Tuning an antibody Fv against a Bacteroidota metal-binding protein

The starting design is an antibody Fv whose heavy chain (HC) makes most of the contact with the target, a metal-binding protein from Bacteroidota, or possibly one domain of it. Every structure and every change in binding below is a computed prediction, unconfirmed by measurement.

Target: MIQHIEISNSELYGKIRQREIRWAGNRKLKIYGTLNCGSGKRMKKENRVFFYSLDEAKLYGFRPCGHCMRT

Starting design: VH: EVQLVESGGGLVQPGGSLRLSCAASGFTFSNSIMHWVRQAPGKGLEWVASIIVGWDLKSYADSVKGRFTISADTSKNTAYLQMNSLRAEDTAVYYCAREGDINIPIKQGLDYWGQGTLVTVSS VL: DIQMTQSPSSLSASVGDRVTITCRASQSIGNHLAWYQQKPGKAPKLLIYSASTLQSGVPSRFSGSRSGTDFTLTISSLQPEDFATYYCQQSYSPDGGLTFGQGTKVEIK

The two are predicted to dock like this:
């Protein structure tokens, strides 16, 4: 799990482009979604985390966002 | 129909500035990675800059760092390249190109390209 | 940074020939390599991504392969419309930068 406040923009760019991370979450609400999820983009940076896999998100106790993960 | 249309090229003096635009349609622009790639007359392809549109995350070639700024406006489905302190070696056709949806794990190729806009930097 | 050395720089071939173009990466890039075709006055066209995956709408006579850091584009039976310049491109760089090979011009013999 990567906290957004602890990763540089350059490093985050590389990880997203390489598809190393494809999931974002809100650590206060304990919800996760895709990088394209609007709710994930609107949250405060200090609450945003990133995951390498769905299994990692579930391991940390995150639930899928009901809006962007319904499909 | 995915379409990319570049504009804003022209003749400019050394030290001058230009702003290129890439109008996008036919796909979800905010989910894409957009690139500027240039080609000097009779030369090969050279990557210039990229943006992960929805995250406003940017990367630049060393040859343009500090002089060029890539940006995107999702309300207009348009990417931009602001080119400052232009030099003769920046003379090229400038293409915009799409790298697909950031949630599709296996496709990293530039699958759609515009037709290019010519930038000529000359006295 | 990652350099892509493409060879040959040009070749002459006849319709029906098997054409092979090679691209070598200066370090391991896994399968993060694409191939493009460009005709004069036109934008490049994606042929192959992920080293060996054929882009939709590209004829099956095009194929890509990898052996370590060596990548090969093969045209199994050259057609008149295949006379063009071909570029490889890596997309592995940690800073997210892209690097193109110098290009291979395929001309009619």
């Amino acid at each position: 799990m990567i906290q957004h406040i602890e990763i540089s923009n350059s490093e985050l760019y590389g990880k997203i482009r390489q598809r190393e991370i494809r999931w974002a979450g809100n650590r206060k609400l304990k919800i996760y979604g895709t990088l394209n999820c609007g709710s994930g983009k609107r949250m405060k940076k200090e609450n945003r985390v990133f995951f390498y896999s769905l299994d990692e998100a579930k391991l940390y106790g995150f639930r899928p966002c009901g809006h962007c993960m319904r499909t | 129909e995915v379409q990319l249309v570049e504009s804003g090229g022209g003749l400019v003096q050394p030290g001058g500035s230009l702003r290129l635009s890439c109008a996008a349609s036919g796909f979800t622009f905010s989910n894409s990675i957009m690139h500027w790639v240039r080609q000097a007359p009779g030369k090969g392809l050279e990557w210039v800059a990229s943006i992960i549109v929805g995250w406003d995350l940017k990367s630049y070639a060393d040859s343009v760092k500090g002089r060029f700024t890539i940006s995107a406006d999702t309300s207009k489905n348009t990417a931009y390249l602001q080119m400052n302190s232009l030099r003769a070696e920046d003379t090229a056709v400038y293409y915009c190109a799409r790298e697909g949806d950031i949630n599709i794990p296996i496709k990293q190729g530039l699958d759609y390209w515009g037709q290019g806009t010519l930038v000529t930097v000359s006295s | 940074d990652i350099q892509m050395t493409q060879s040959p720089s040009s070749l002459s071939a006849s319709v029906g020939d098997r054409v092979t173009i090679t691209c070598r990466a200066s370090q391991s890039i896994g399968n993060h390599l694409a191939w493009y075709q460009q005709k004069p006055g036109k934008a490049p066209k994606l042929l192959i991504y992920s080293a060996s995956t054929l882009q939709s709408g590209v004829p099956s006579r095009f194929s890509g392969s990898r052996s370590g850091t060596d990548f090969t584009l093969t045209i199994s039976s050259l057609q008149p419309e295949d006379f063009a310049t071909y570029y490889c491109q890596q997309s592995y760089s940690p800073d997210g930068g892209l690097t193109f090979g110098q290009g291979t011009k395929v001309e009619i013999k």

Numbering runs sequentially along each chain. Binder residues carry HC or LC (light chain), and unprefixed residues are the target's. CDR-H2 lies against helical N9, L12, Y13 and I16, with HC W55 reaching L35, K41, R48 and F50. CDR-H3 meets R17, Q18, R19, R22 and N36, while CDR-L3 hydrogen-bonds to R17 and Q18. Each round modifies the current lead, initially this design.

1. Q: What do HC L57V and LC G96E do to the interaction with the target? A: They are predicted to loosen it greatly, leaving no reliable pose. HC L57 in the lead rests on N9, L12 and Y13, which a shorter valine may not reach. LC G96 only grazes Y13 and R17, but may have little room for glutamate.

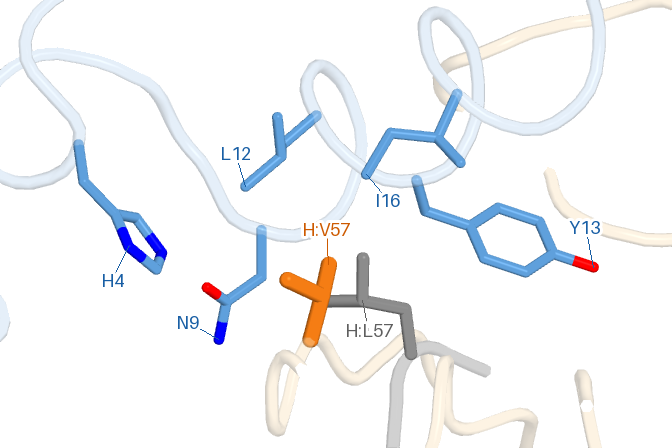
HC L57V near N9, L12 and Y13, with the old side chain gray, the new one orange and target residues blue. Each close-up shows one of several predicted models, with close polar atoms joined by dashes; only those that persist from model to model count as bonds in the text.

2. Q: How is the favourability of binding affected by HC I52Q and LC G96R? A: It drops steeply in the prediction, and the Fv cannot be placed with confidence. Glutamine makes a hydrophobic contact with Y13 and I16 polar, while arginine brings positive charge near R17. Either could be responsible.

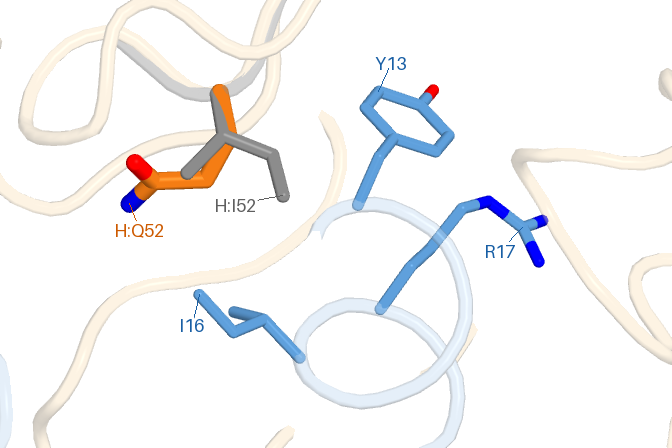
HC I52Q, laid onto the lead's pose, beside Y13, I16 and R17.

3. Q: If we make HC L57M, HC I102V and LC G96L, do we lose affinity? A: Yes, predicted affinity falls sharply, and no dependable pose emerges. HC I102 normally packs against I16 and L35, and valine shortens its reach. All the new side chains are hydrophobic, which suggests that shape matters too.

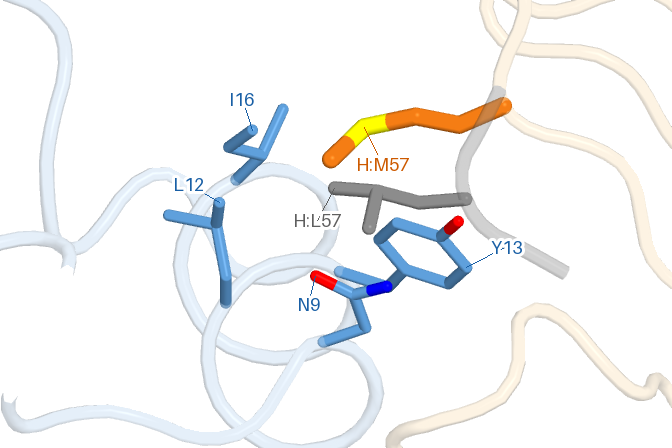
HC L57M beside N9, L12, Y13 and I16.

4. Q: Do LC Y92L and LC G96A tend to improve or spoil binding? A: They seem to do neither in the model, so the lead stays. LC Y92 only brushes Q18, whereas the leucine hydrogen-bonds to it through its backbone. The alanine makes no lasting contact, and appears tolerable in this pairing.

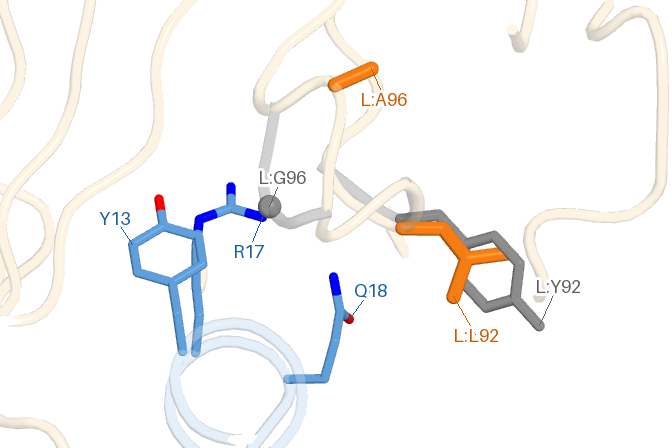
LC Y92L and LC G96A near Y13, R17 and Q18.

5. Q: What do HC N31D, HC L57R and HC E99S do to the interaction? A: They are expected to loosen it severely, with no trustworthy pose. Serine cannot keep the salt bridges from HC E99 to R17 and R19. Charge also arrives where HC L57 packs on the helix and HC N31 meets N36, so the blame cannot be assigned.

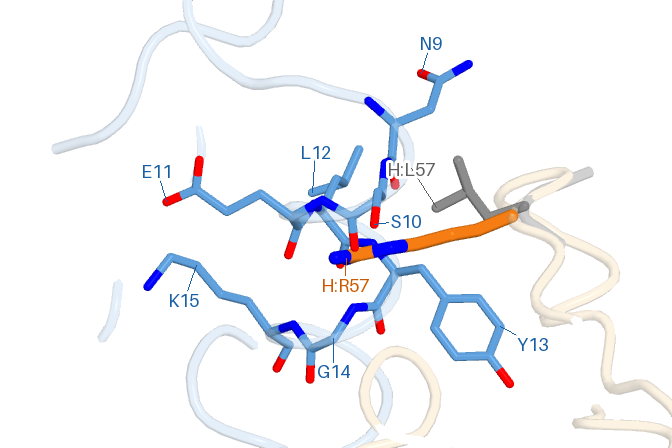
HC L57R, laid onto the lead's pose, near N9, L12 and Y13.

6. Q: How is binding affected by HC W55Y, HC I104V and LC S91D? A: Its computed favourability goes up, and this becomes the current lead. Tyrosine keeps tryptophan's hydrogen bond to the L35 backbone and its packing on L35, R48 and F50, while trading K41 for G38 and S39. Valine packs on R22 in place of a backbone bond to R19. Aspartate replaces backbone bonds to R17 and Q18 with salt bridges to R17 and R19, although HC E99 loses R19. An acid plausibly suits this basic patch, but the credit is shared.

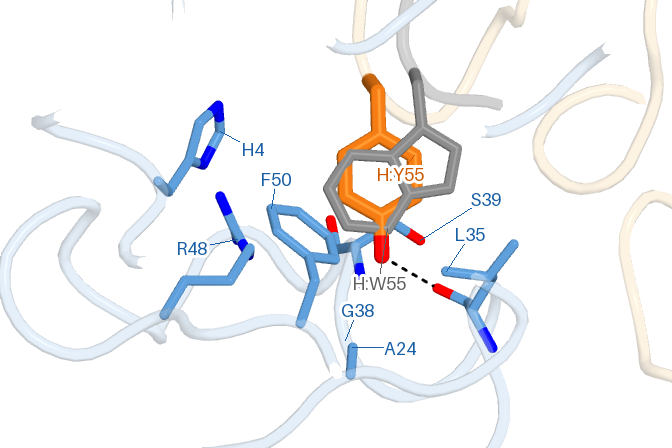
HC W55Y among L35, G38, S39, R48 and F50.

7. Q: If we make HC G54T and HC S59W, do we lose affinity? A: Yes, heavily by prediction, and the binding position becomes uncertain. Tryptophan may crowd Y13, where the small HC S59 fits. HC G54 just skims S39, and a branched threonine could strain its loop.

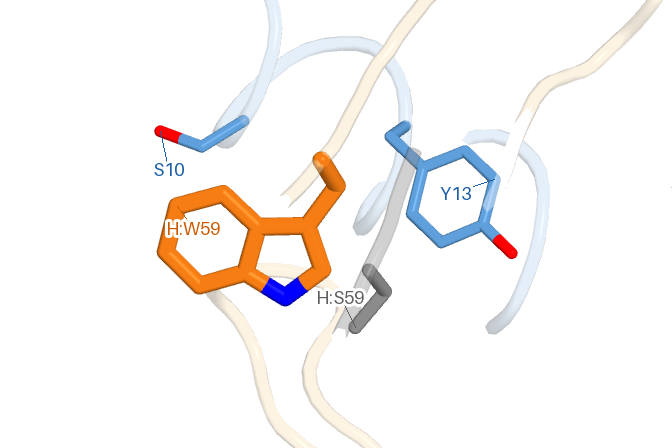
HC S59W beside S10 and Y13.

8. Q: Do HC L57K, HC S59N and LC D91S improve or spoil binding? A: They are predicted to spoil it badly, and no convincing complex forms. Both HC replacements alter the surface facing Y13, one adding charge, while the serine gives up the salt bridges to R17 and R19.

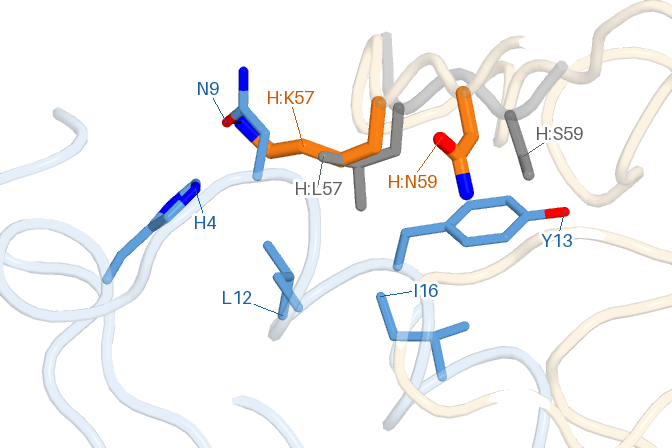
HC L57K and HC S59N near N9, L12 and Y13.

9. Q: What do HC I33L, HC G54S and LC P94G do to the interaction? A: They loosen it in the model. Leucine still packs on R17, serine gains a hydrogen bond to N36, and LC position 94 remains peripheral. However, HC D101 loses its own bond to N36, and HC Y55 leaves G38 and R48 while gaining I16. These exchanges do not clearly explain the decline.

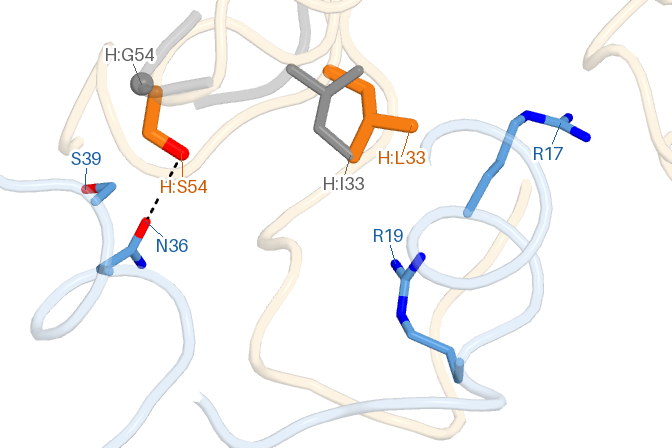
HC I33L and HC G54S with R17, R19, N36 and S39.

10. Q: How is binding affected by HC I33Q and HC E99Y? A: Its predicted favourability plunges, with no credible pose. Both original residues engage R17, the isoleucine by packing and the glutamate by charge. Removing these together probably leaves that arginine poorly accommodated.

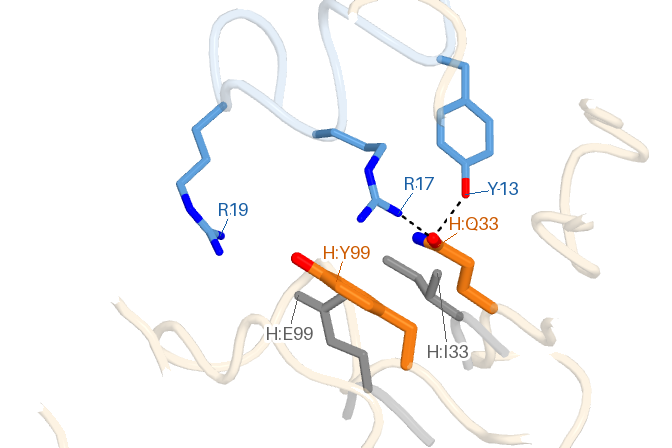
HC I33Q and HC E99Y near Y13, R17 and R19.

11. Q: If we make HC N31Q, HC S50Y and HC L57Y, do we lose affinity? A: Yes, modelled affinity falls a long way. Glutamine keeps the N36 contact, but HC Y50 reaches R17 where serine only grazed Y13, and HC Y57 retains N9 and Y13 without L12. The pose shifts and HC I52 loses I16, suggesting that the rings push the Fv out of place.

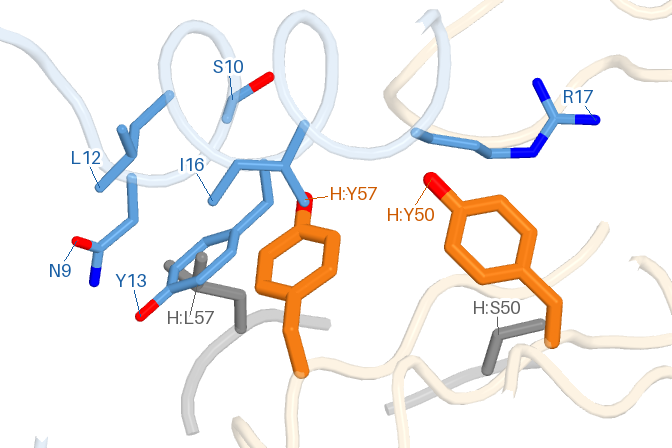
HC L57Y and HC S50Y with N9, L12, Y13, I16 and R17.

12. Q: Do HC G109P and LC D95S improve or spoil binding? A: They are predicted to improve it, giving a new lead. HC position 109 has no persistent target contact before or after, and LC position 95 merely brushes Y13 either way. Elsewhere, HC I52 gains R17 and HC E99 regains R19, while HC N103 loses a bond to T34. The effect looks indirect, perhaps through proline stiffening CDR-H3.

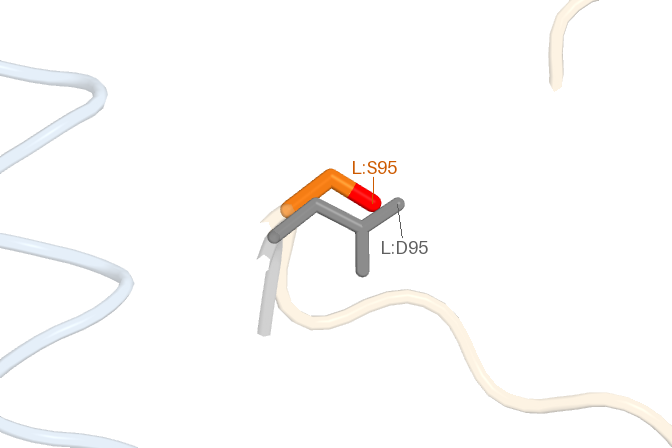
LC D95S, with no target residue close enough to draw.

13. Q: What do HC G54F and HC N103G do to the interaction? A: They tighten it in the prediction, and the lead takes both. Where glycine hardly met S39, phenylalanine packs on N36, G40 and K41. HC G103 surrenders asparagine's hydrogen bonds to N36 and the L35 backbone, but HC I102 now packs on N36. The added aromatic surface may outweigh the lost bonds, though neither replacement is tested alone.

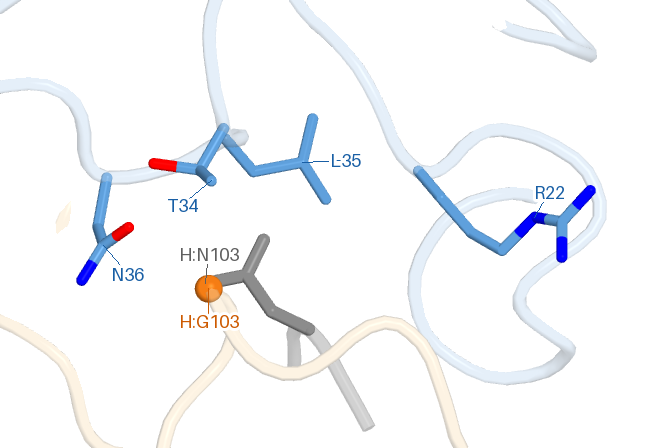
HC N103G near R22, T34, L35 and N36.

14. Q: How is binding affected by HC S50I and LC G96Q? A: Its computed favourability goes far down. Isoleucine extends serine's Y13 contact to R17, while HC I33 loses R17. LC G96 by now hydrogen-bonds to R17 through its backbone, and glutamine loses that bond. Crowding around the arginine is a plausible cause.

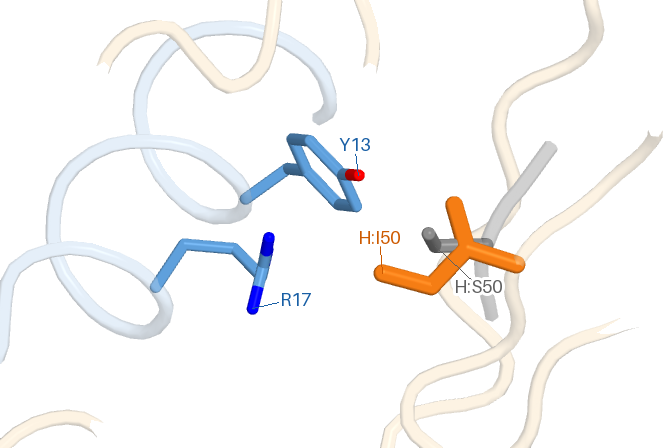
HC S50I beside Y13 and R17.

15. Q: If we make HC Y55W and LC D91G, do we lose affinity? A: Yes, predicted affinity falls. Tryptophan reproduces tyrosine's contacts with I16, L35, R48 and F50. Glycine exchanges the R17 salt bridge for a backbone bond to Q18, making the missing charge the likelier culprit.

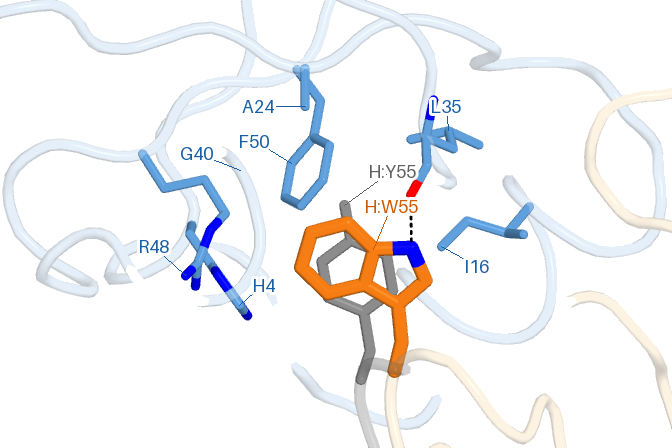
HC Y55W among I16, L35, R48 and F50.

16. Q: Do HC E99W, HC D101Y and LC G96S improve or spoil binding? A: They are expected to spoil it severely. Tryptophan scarcely reaches R17, which glutamate held by a salt bridge. Tyrosine loses aspartate's hydrogen bond to N36, and serine loses glycine's backbone bond to R17. The rings appear to offer little in return for these polar links.

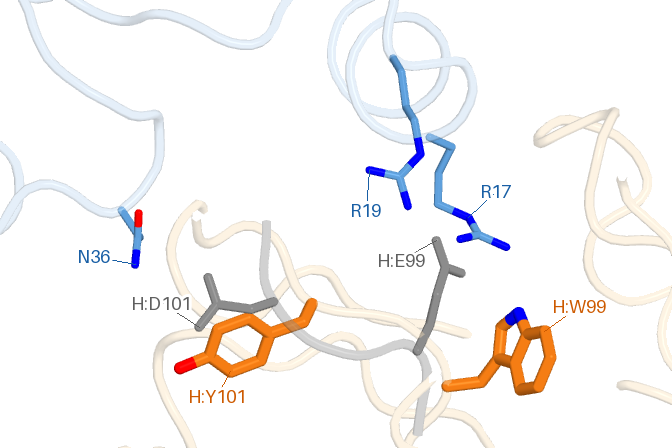
HC E99W and HC D101Y near R17, R19 and N36.

17. Q: What do HC Y55W, HC K107P and LC D91N do to the interaction? A: They loosen it, according to the model. Tryptophan keeps tyrosine's contacts and adds K41. Proline still packs on Q18 and R19, removing a like charge near R17 but also a hydrogen bond to Q18. Asparagine offers R17 a backbone bond instead of a salt bridge. As in round 15, the acid seems to be missed, although tryptophan accompanies its loss both times.

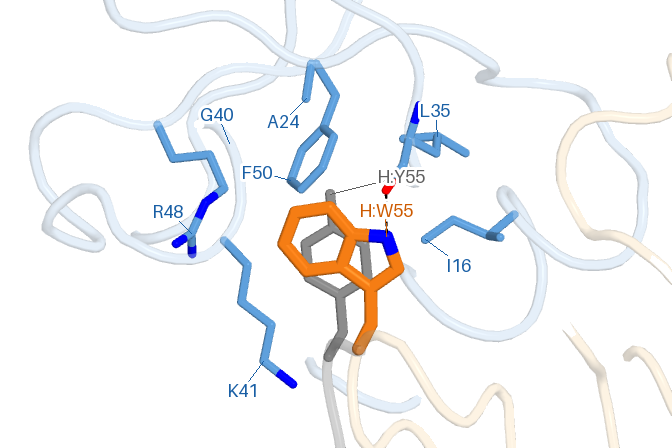
HC Y55W with I16, L35, K41, R48 and F50.

18. Q: How is binding affected by HC I33L and HC S50W? A: Its predicted favourability drops greatly. Leucine keeps R17 and adds Y13, and tryptophan packs on Y13 as serine did. Yet HC L57 and HC S59 both lose Y13, as though the large ring displaces them.

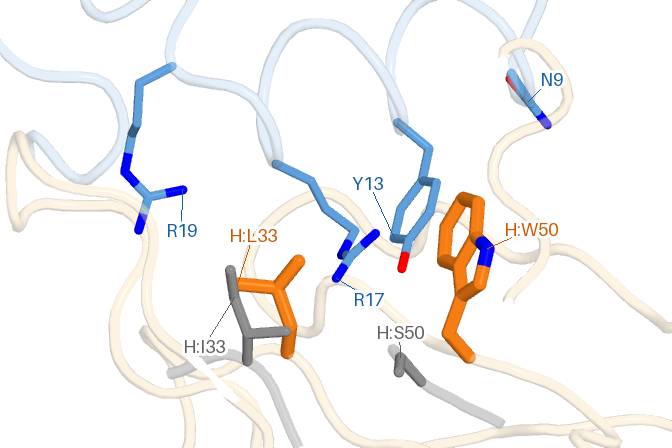
HC I33L and HC S50W with N9, Y13, R17 and R19.

The best design is the lead from round 13, with a confidently modelled interface and predicted binding far better than the start's. It carries HC G54F, HC W55Y, HC N103G, HC I104V, HC G109P, LC S91D and LC D95S.

Final design: VH: EVQLVESGGGLVQPGGSLRLSCAASGFTFSNSIMHWVRQAPGKGLEWVASIIVFYDLKSYADSVKGRFTISADTSKNTAYLQMNSLRAEDTAVYYCAREGDIGVPIKQPLDYWGQGTLVTVSS VL: DIQMTQSPSSLSASVGDRVTITCRASQSIGNHLAWYQQKPGKAPKLLIYSASTLQSGVPSRFSGSRSGTDFTLTISSLQPEDFATYYCQQDYSPSGGLTFGQGTKVEIK

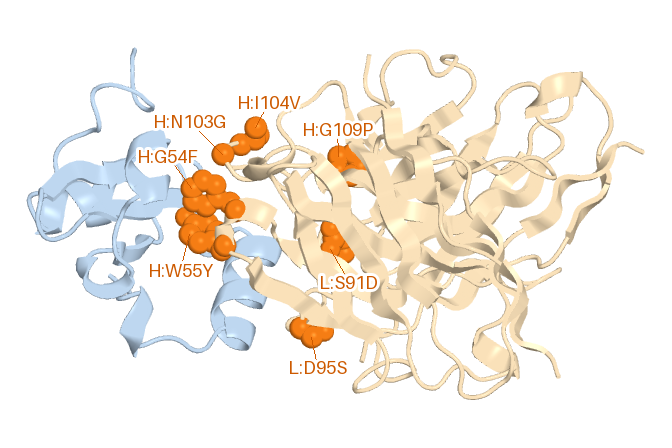
The final complex, with the target pale blue, the binder pale orange and side chains that differ from the start as orange spheres.

What does this target want? Since replacements always come in groups, the lessons for single positions are inferences. The predictions favor acids at HC E99 and LC D91 to meet R17, HC I33 packed against that arginine, and HC D101 hydrogen-bonded to N36. They favor aliphatic HC I52 and HC L57 along the Y13 helix, and HC I102 against L35. Aromatics suit HC F54, over N36, G40 and K41, and HC Y55, against I16, L35, R48 and F50.

The predictions also favor keeping HC S50 and HC S59 small, and LC G96 as glycine, with alanine its only replacement seen in a tolerated variant. The changes to avoid are bulk beside Y13, removal of the acids facing R17, and replacement of HC L57, since every variant altering that leucine is predicted to bind far worse.